Nanobody mutations at the surface of an ABM domain-containing protein

The target is an ABM domain-containing protein from a Candidatus Saccharibacteria bacterium.

Target sequence: MYRYIWKIKLKGGVTEQDLVDHWRESSTVLQEYPGALGTHLHRTRGEENSYFAVAEWESQAARDAMAEDVNAGVSDRSKRWLKFAKNDDFGLVDPRFAGEEIGVVLPKNQK

Starting nanobody, numbered sequentially along the chain: DVQLQASGGGSVQAGGSLRLSCVASQNVFRFIFVGWYRQVPGSQRERVALIIARETFYAGSVEGRFTISRDNAKNSIYLQMNNLKPEDSAVYYCRAQGDFVYWGQGTQVTVSS

Co-folded model of the target and the binder:
């Protein structure tokens, strides 16, 4: 499990709903890539107009393959994603975290 | 860690040209977003030019005058600035986004009347 975390503070005039709508459409395209395991958008506690998302991938190699295809911009999938990314100016993104999961603890009675 | 080194700023008269360069310590310019931003004292940093994959985007105030380009073999991005105006005076920062966001240290552009 590889997780990629990004954070954004929205600029003036951009609403939470604007962010959610854009994120859902663009992320739906990214979830079509092999090894995508979902993504989750959150409000940042204690900071107004601040959000973060956690994307999950089977491996770093799987995410890197997605990023390379998107950056090349020639596949049908990458072209669909670019239609959303050109409007991705909601604010400046803070530094992110990325890494491999090295352990997990679950509840004994997890449903 | 990735470091970005911006250069090519300086003083020029209105109507003049400058070319900014940004060299990365690693191959980050093959990642999703690369671009140039600028900031004047007392203002927020603004996007000037952006490359997403094969597409370029410009702020309306510089469109037709500025050209962003990328040389992945040299780990570099460039900003050709033509027909410069006094309102283009700012510190210019390069930015690269892949797994992380990296900023250059900035290079000053000053355009005199």
């Amino acid at each position: 499990m590889y997780r990629y975390i990004w954070k954004i503070k929205l600029k003036g005039g951009v609403t939470e709903q604007d962010l959610v709508d854009h994120w859902r459409e663009s992320s739906t395209v990214l979830q079509e890539y092999p090894g995508a395991l979902g993504t989750h958008l959150h409000r940042t506690r204690g900071e107004e107009n601040s959000y973060f998302a956690v994307a999950e991938w089977e491996s770093q190699a799987a995410r890197d393959a997605m990023a390379e295809d998107v950056n090349a911009g020639v596949s049908d999938r990458s072209k669909r994603w670019l239609k959303f990314a050109k409007n991705d100016d909601f604010g400046l993104v803070d530094p992110r975290f990325a890494g491999e999961e090295i352990g997990v603890v679950l509840p004994k009675n997890q449903k | 860690d990735v470091q970005l080194q911006a250069s090519g700023g300086g003083s020029v008269q209105a109507g003049g040209s400058l070319r900014l360069s940004c060299v990365a310590s690693q191959n980050v310019f093959r990642f999703i977003f690369v671009g140039w931003y600028r900031q004047v004292p007392g203002s927020q940093r603004e996007r000037v030019a952006l490359i997403i994959a094969r597409e370029t985007f410009y702020a309306g105030s510089v469109e037709g005058r500025f050209t962003i380009s990328r040389d992945n073999a040299k780990n570099s991005i460039y900003l050709q600035m033509n027909n410069l105006k006094p309102e283009d005076s700012a510190v210019y920062y390069c930015r690269a986004q892949g797994d992380f966001v990296y900023w250059g240290q900035g290079t000053q552009v000053t355009v005199s009347s």

All structures and outcomes here are computed, not measured, and real binding may differ.

Step 1. Is predicted binding tighter or looser after the nanobody mutations Phe33→Ile and Ala53→Val?

Result: Looser. In the starting design, our initial reference, CDR1's Phe33 rests against target Trp81, and CDR2's Ala53 against target Asn71 and Leu82. The variant cannot be placed reliably. Losing an aromatic ring or crowding a snug site could be responsible.

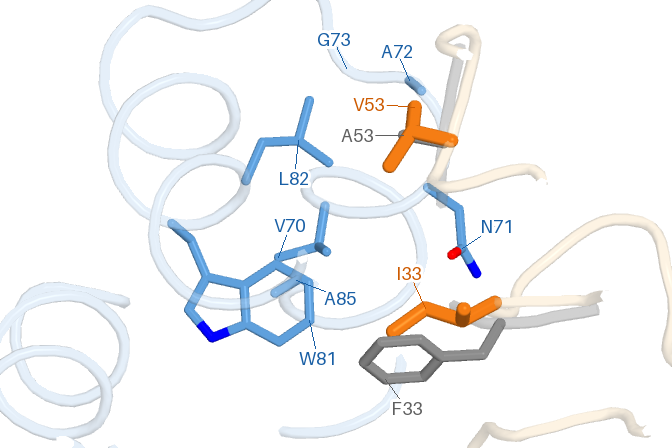
Phe33→Ile and Ala53→Val near target Asn71, Trp81 and Leu82, with old side chains gray, new ones orange and target residues blue. Only one of the repeated predictions is pictured each time, with dashes for its possible hydrogen bonds; the discussion ignores those that don't recur across predictions.

Step 2. Is modelled binding preserved, improved or reduced following Ala53→Val with Val101→Leu?

Result: Reduced. Val101, in CDR3, only grazes target Val93 and Arg96 in the reference, and the variant's placement is again uncertain. The shared Ala53→Val falls under suspicion, though neither step tests it alone.

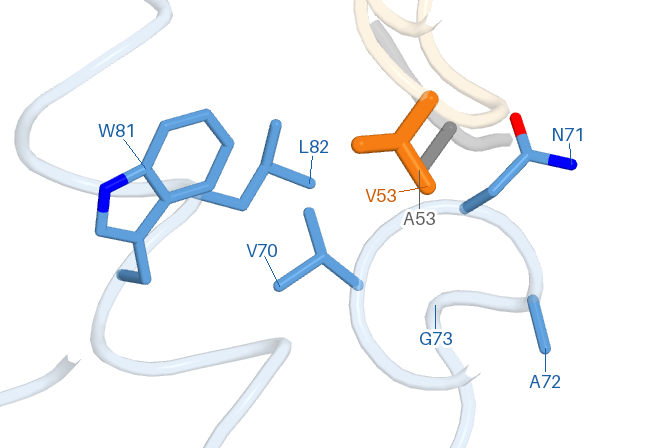
Ala53→Val beside target Asn71 and Leu82.

Step 3. Is the Phe100→Ala variant a weaker or stronger predicted partner?

Result: Weaker, it appears. CDR3's Phe100 lightly touches target Arg96 and Ala98, and without its ring no dependable pose emerges. The ring may cover this target strand in a way a methyl group cannot.

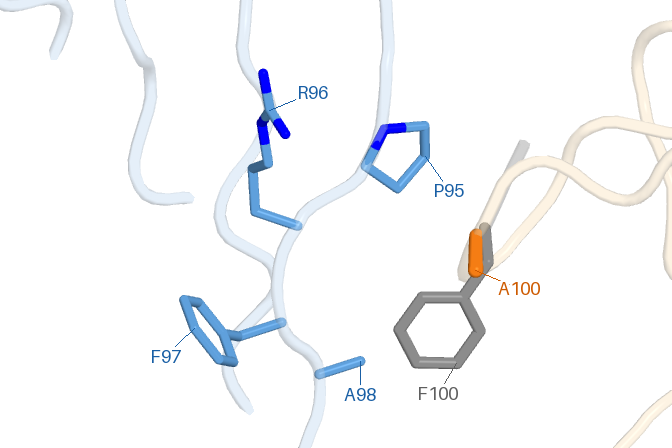
Phe100→Ala beside target Arg96 and Ala98.

Step 4. What does Ile52→Leu do to predicted affinity?

Result: Raises it. Ile52, in CDR2, lies against target Leu82 and Ala85. Leucine keeps those contacts and also reaches target Lys86. Branching farther from the backbone may let it fit this helix better. The variant becomes the reference.

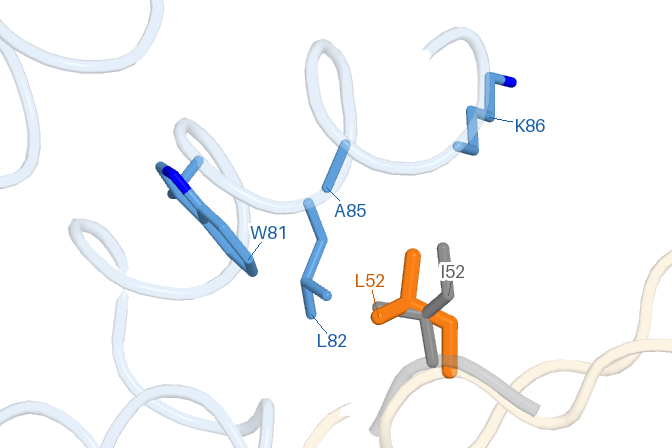
Ile52→Leu with target Leu82, Ala85 and Lys86.

Step 5. How should Gln97→Glu rank against the reference in computed binding?

Result: Below it. CDR3's Gln97 brushes target Val93, while the glutamate variant has no trustworthy pose. Target Arg96 is nearby, but an acid gains little unless it can actually pair with a positive group, and shedding its water is costly. That may be the problem here.

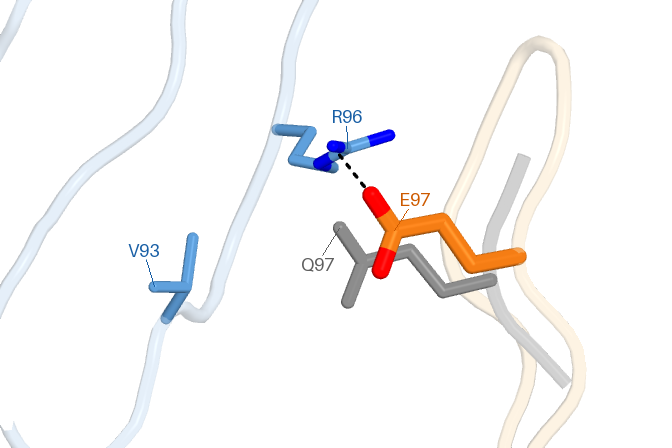
Gln97→Glu near target Val93 and Arg96.

Step 6. Does Asp99→Val reduce the nanobody's predicted hold on the target?

Result: No, the hold becomes firmer. CDR3's Asp99 makes a backbone hydrogen bond to target Tyr4 and a salt bridge with target Arg63, but sits near the like-charged target Asp64. Valine keeps the hydrogen bond and packs against Tyr4, while nanobody Phe100 gains contact with target Phe97. Nonpolar packing and relief from repulsion apparently outweigh the salt bridge. Val99 is carried forward.

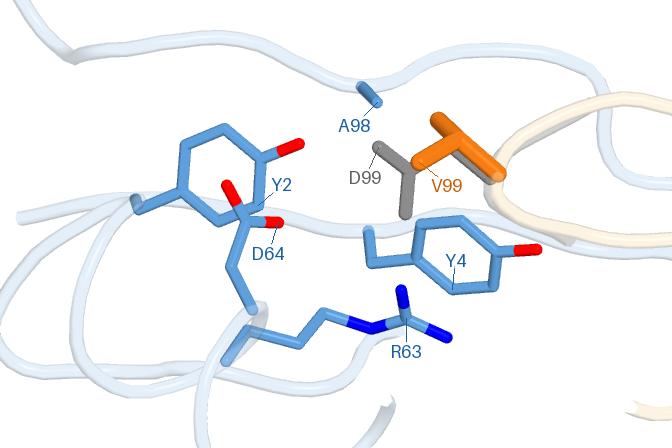
Asp99→Val among target Tyr4, Arg63 and Asp64.

Step 7. Tighter or looser modelled binding after Leu52→Val?

Result: Neither, really. The shorter valine retains target Leu82 but loses Ala85 and Lys86, and nanobody Arg47 loses its hydrogen bond to the Lys86 backbone. The contacts do not explain why this costs so little, and they caution against crediting step 4 to reach alone. Leu52 stays.

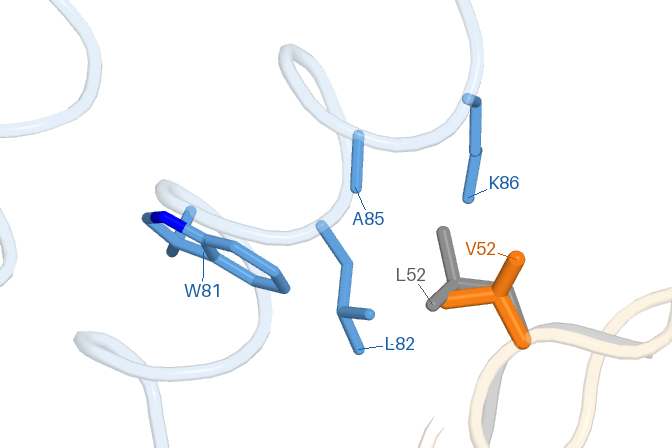
Leu52→Val with target Leu82, Ala85 and Lys86.

Step 8. Is predicted binding preserved, improved or reduced following Arg30→Lys and Ile32→Leu in CDR1?

Result: Preserved. Arg30 skims target Asn71, whereas Lys30 makes a backbone hydrogen bond to it. Leu32 keeps isoleucine's contacts with target Val70 and Trp81, exchanging Ala67 for Asn71. Nanobody Phe33 slips off target Ala85. These conservative swaps seem to balance out, and neither is adopted here.

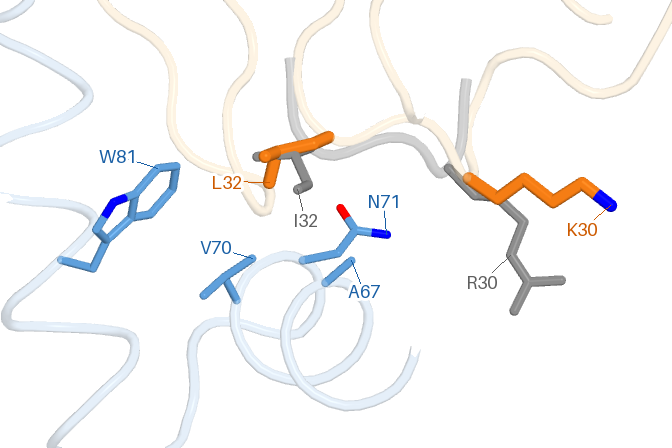
Arg30→Lys and Ile32→Leu near target Ala67, Val70, Asn71 and Trp81.

Step 9. Is the Arg54→Trp variant expected to be a weaker or stronger partner?

Result: Much weaker. CDR2's Arg54 makes only glancing contact with target Ala72, and the tryptophan variant cannot be positioned with confidence. A bulky, rigid ring may be harder to accommodate here than a flexible polar chain.

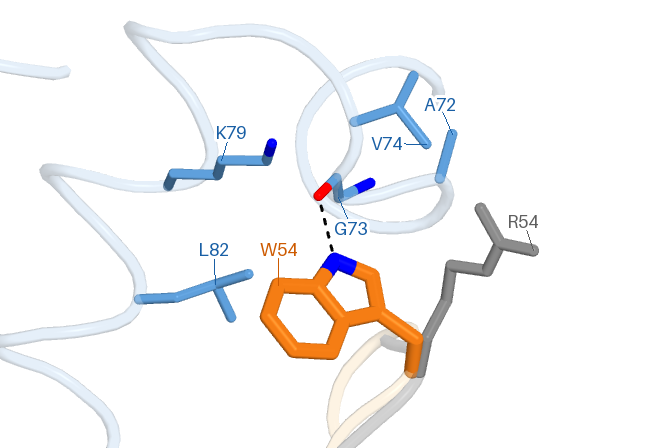
Arg54→Trp near target Ala72, Gly73 and Val74.

Step 10. What does Val101→Ser do to computed affinity?

Result: Raises it. Val101 packs against target Pro95, which serine hardly touches. However, nanobody Gln97 now meets Pro95, Phe100 settles on target Arg96, and framework Gln44 hydrogen-bonds to the backbone of target Lys9. Nanobody Ile32, Phe33 and Leu52 lose contact with target Trp81, Ala85 and Lys86, respectively. A smaller side chain may let CDR3 seat differently. Ser101 joins the reference.

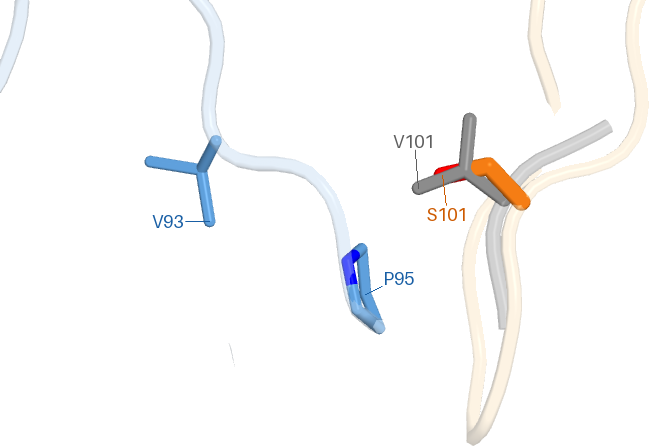
Val101→Ser beside target Val93 and Pro95.

Step 11. Where should Phe31→Met, Arg54→Gln and Gly98→Glu together rank in predicted binding?

Result: Below the reference. Before and after, CDR1 position 31 only brushes target Asn71, and CDR3 position 98 target Tyr4. Gln54 keeps a light touch on target Ala72 but leaves Val74. Such small contact changes do not account for the decline.

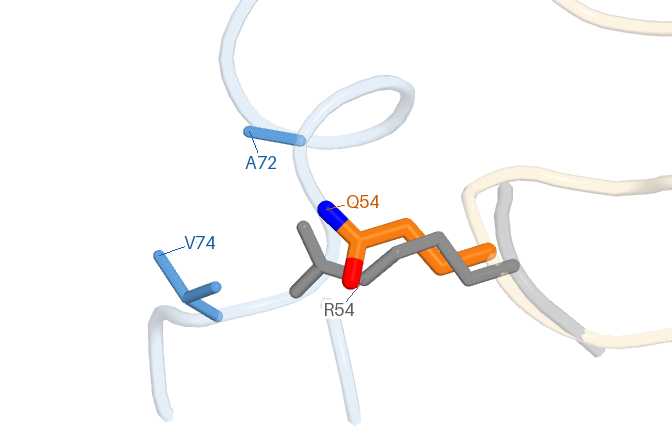
Arg54→Gln, one of this step's mutations, near target Ala72 and Val74.

Step 12. Does Arg54→Gln alone reduce the modelled hold?

Result: No, the hold is essentially unaffected. Arginine's faint contacts with target Ala72 and Val74 give way to no lasting contact, so its charge seems dispensable. This points to Phe31→Met, Gly98→Glu or the combination as the cause in step 11. The reference is unchanged.

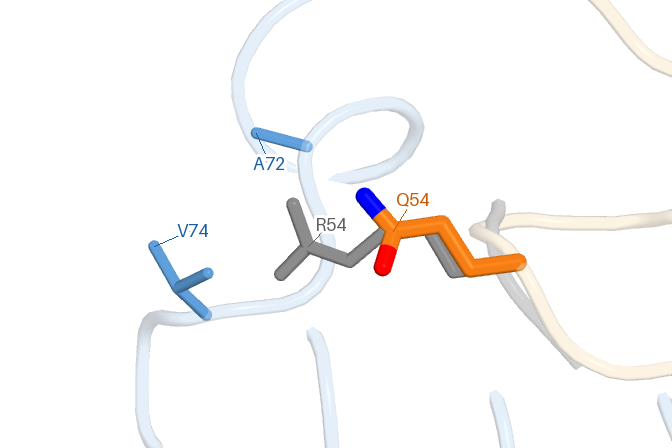
Arg54→Gln near target Ala72 and Val74.

Step 13. Tighter or looser predicted binding after Val99→Asp?

Result: Far looser. The backbone bond to target Tyr4 survives and the salt bridge with target Arg63 returns, but packing on Tyr4 disappears and the acid again faces target Asp64. Framework residues Tyr37, Gln44 and Arg47 also lose contact with target Leu92, Lys9 and Asp89, respectively, suggesting that the disturbance spreads. Val99 stays.

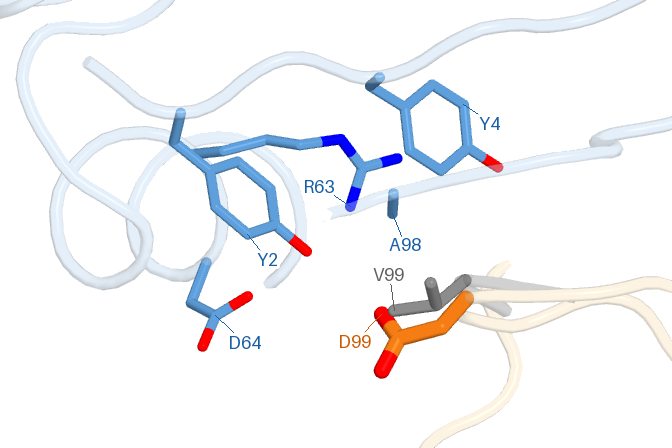
Val99→Asp among target Tyr4, Arg63 and Asp64.

Step 14. Is computed binding preserved, improved or reduced following Ile32→Leu, Arg54→Gln and Phe57→Ile?

Result: Improved. Position 32 moves from target Ala67 to Asn71, and Gln54 replaces arginine's light contacts with a hydrogen bond to the backbone of target Ala72. In CDR2, Ile57 lies against target Lys86 as phenylalanine did, and nanobody Glu55 gains a salt bridge with that lysine. The new polar pairings may explain the gain, but no single mutation can claim it. All three are carried forward.

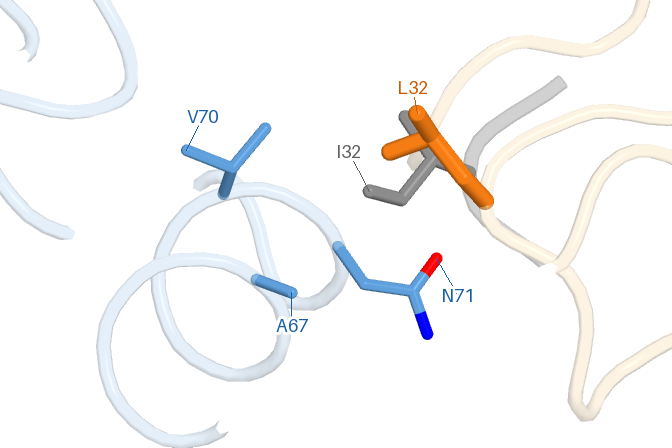
Ile32→Leu, one of this step's mutations, with target Ala67, Val70 and Asn71.

Step 15. Do Phe29→Ser and Phe33→Glu in CDR1 make a weaker or stronger predicted partner?

Result: Stronger, it appears. Phe29 only grazes target Asn71, Phe33 no longer has a stable target contact, and neither replacement makes one. Elsewhere, nanobody Arg30 gains a backbone hydrogen bond to Asn71, while Gln54 bonds to the Asn71 backbone and packs against target Ala72. The benefit is presumably indirect, perhaps through loop shape. Both mutations enter the reference.

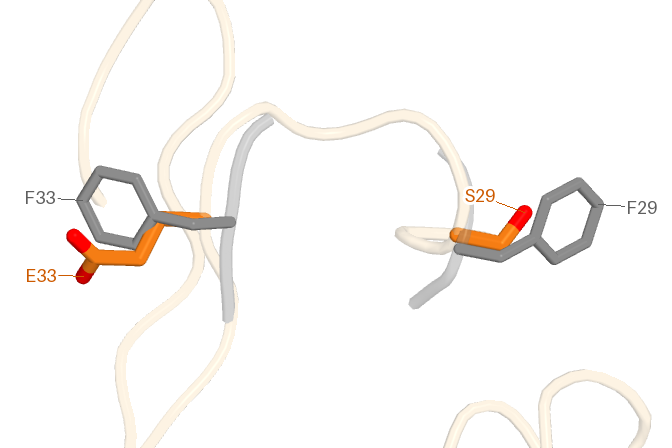
Phe29→Ser and Phe33→Glu, with no target residue close enough to be drawn.

Step 16. What does Val99→Asp do to expected affinity in this background?

Result: Reduces it sharply. Aspartate again trades packing on target Tyr4 for a place between target Arg63 and Asp64. Nanobody Ser29 gains a backbone hydrogen bond to target Asn71, but Gln44, Gln54 and Phe100 lose contact with target Lys9, Ala72 and Arg96, respectively. The preference for valine thus holds across backgrounds, and it stays.

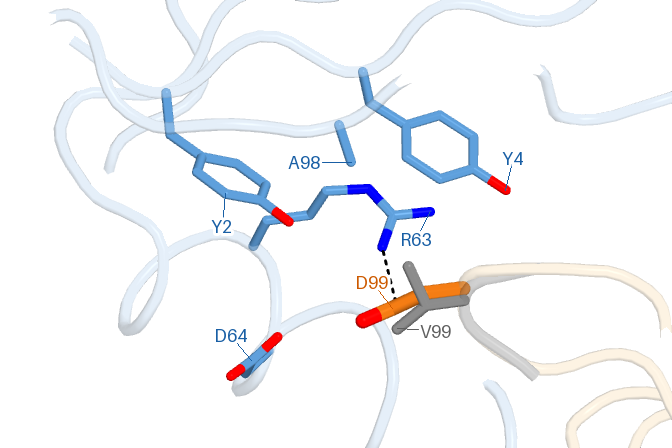
Val99→Asp beside target Tyr4, Arg63 and Asp64.

Step 17. How should Arg30→Lys rank in modelled binding?

Result: Level with the reference. Both residues are long and positive, and both make the backbone hydrogen bond to target Asn71, which probably explains the tolerance. Nanobody Gln44 loses its bond to target Lys9 at no evident cost. Arg30 is retained.

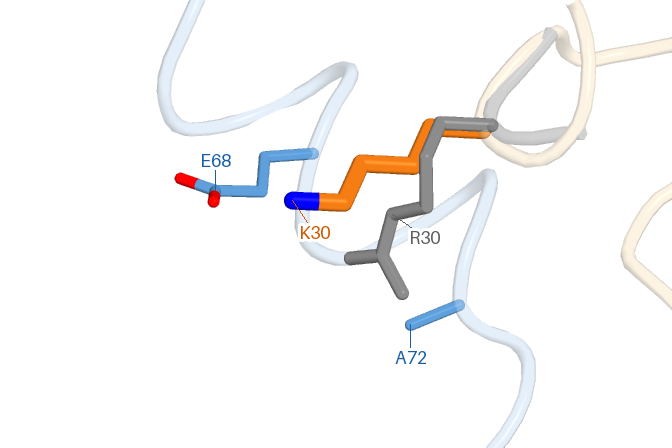
Arg30→Lys near target Glu68 and Ala72.

Step 18. Do Arg30→Leu, Leu32→Arg and Gln97→Ile reduce the predicted hold?

Result: Yes, greatly. Leu30 loses the backbone bond to target Asn71, and Ile97 only skims target Pro95, where glutamine packed. Arg32 keeps leucine's contact with target Trp81 and adds Asn71, but brings charge to a largely nonpolar spot. Nanobody Gln54 loses its bond to Asn71 and its packing on target Ala72, and Gln44 releases target Lys9. The blame cannot be divided among these mutations, and none is kept.

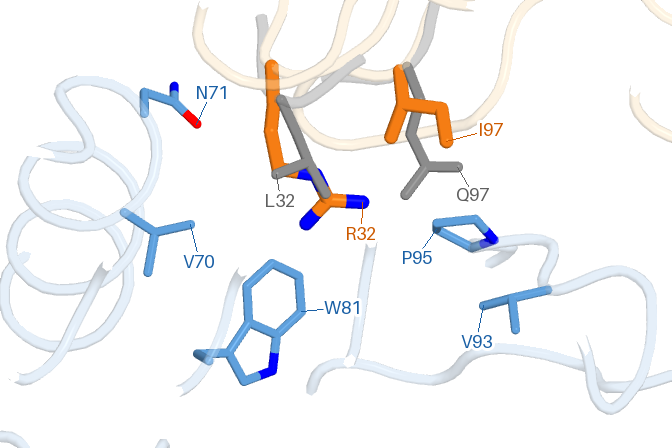
Leu32→Arg and Gln97→Ile near target Asn71, Trp81, Val93 and Pro95.

The best design is the reference from step 15, with a confidently modelled interface and predicted binding far better than at the start. It carries Phe29→Ser, Ile32→Leu, Phe33→Glu, Ile52→Leu, Arg54→Gln, Phe57→Ile, Asp99→Val and Val101→Ser.

Final sequence: DVQLQASGGGSVQAGGSLRLSCVASQNVSRFLEVGWYRQVPGSQRERVALILAQETIYAGSVEGRFTISRDNAKNSIYLQMNNLKPEDSAVYYCRAQGVFSYWGQGTQVTVSS

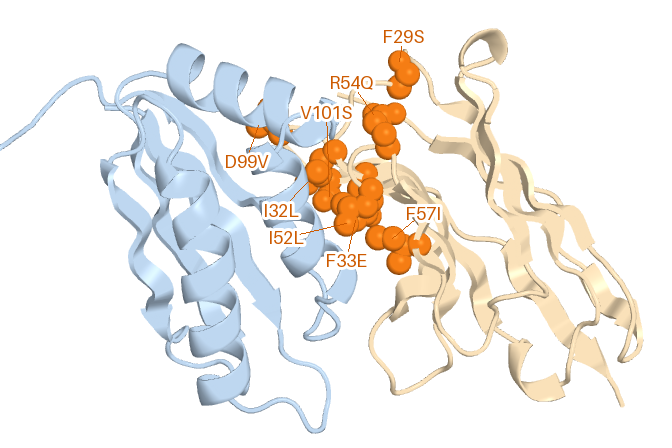
The whole final complex, with the target pale blue, the nanobody pale orange and side chains that differ from the start as orange spheres.

Along the target's strands, the predictions most clearly favor nonpolar Val99 against target Tyr4. They also favor aromatic Phe100 over target Pro95 to Ala98, neutral Gln97 on target Pro95, and a small serine at nanobody position 101. Framework Tyr37 and Trp103 cover target Leu92, while Gln44, Arg47 and Arg95 hydrogen-bond to the target backbone, although none of these was varied.

Along the target's helices, the predictions favor aliphatic side chains: Leu32 on target Trp81, Leu52 (or valine) and small Ala53 on target Leu82, and Ile57 on target Lys86, which also pairs with nanobody Glu55. Arginine or lysine at position 30 and glutamine at 54 suit target Asn71 and Ala72. Polar residues at 29 and 33 help as a pair without steady contacts of their own.

Above all, the predictions argue against aspartate at nanobody position 99, despite its salt bridge, and tryptophan at 54. They also disfavor glutamate at 97 and alanine at 100 and, on evidence only from combined mutations, valine at 53.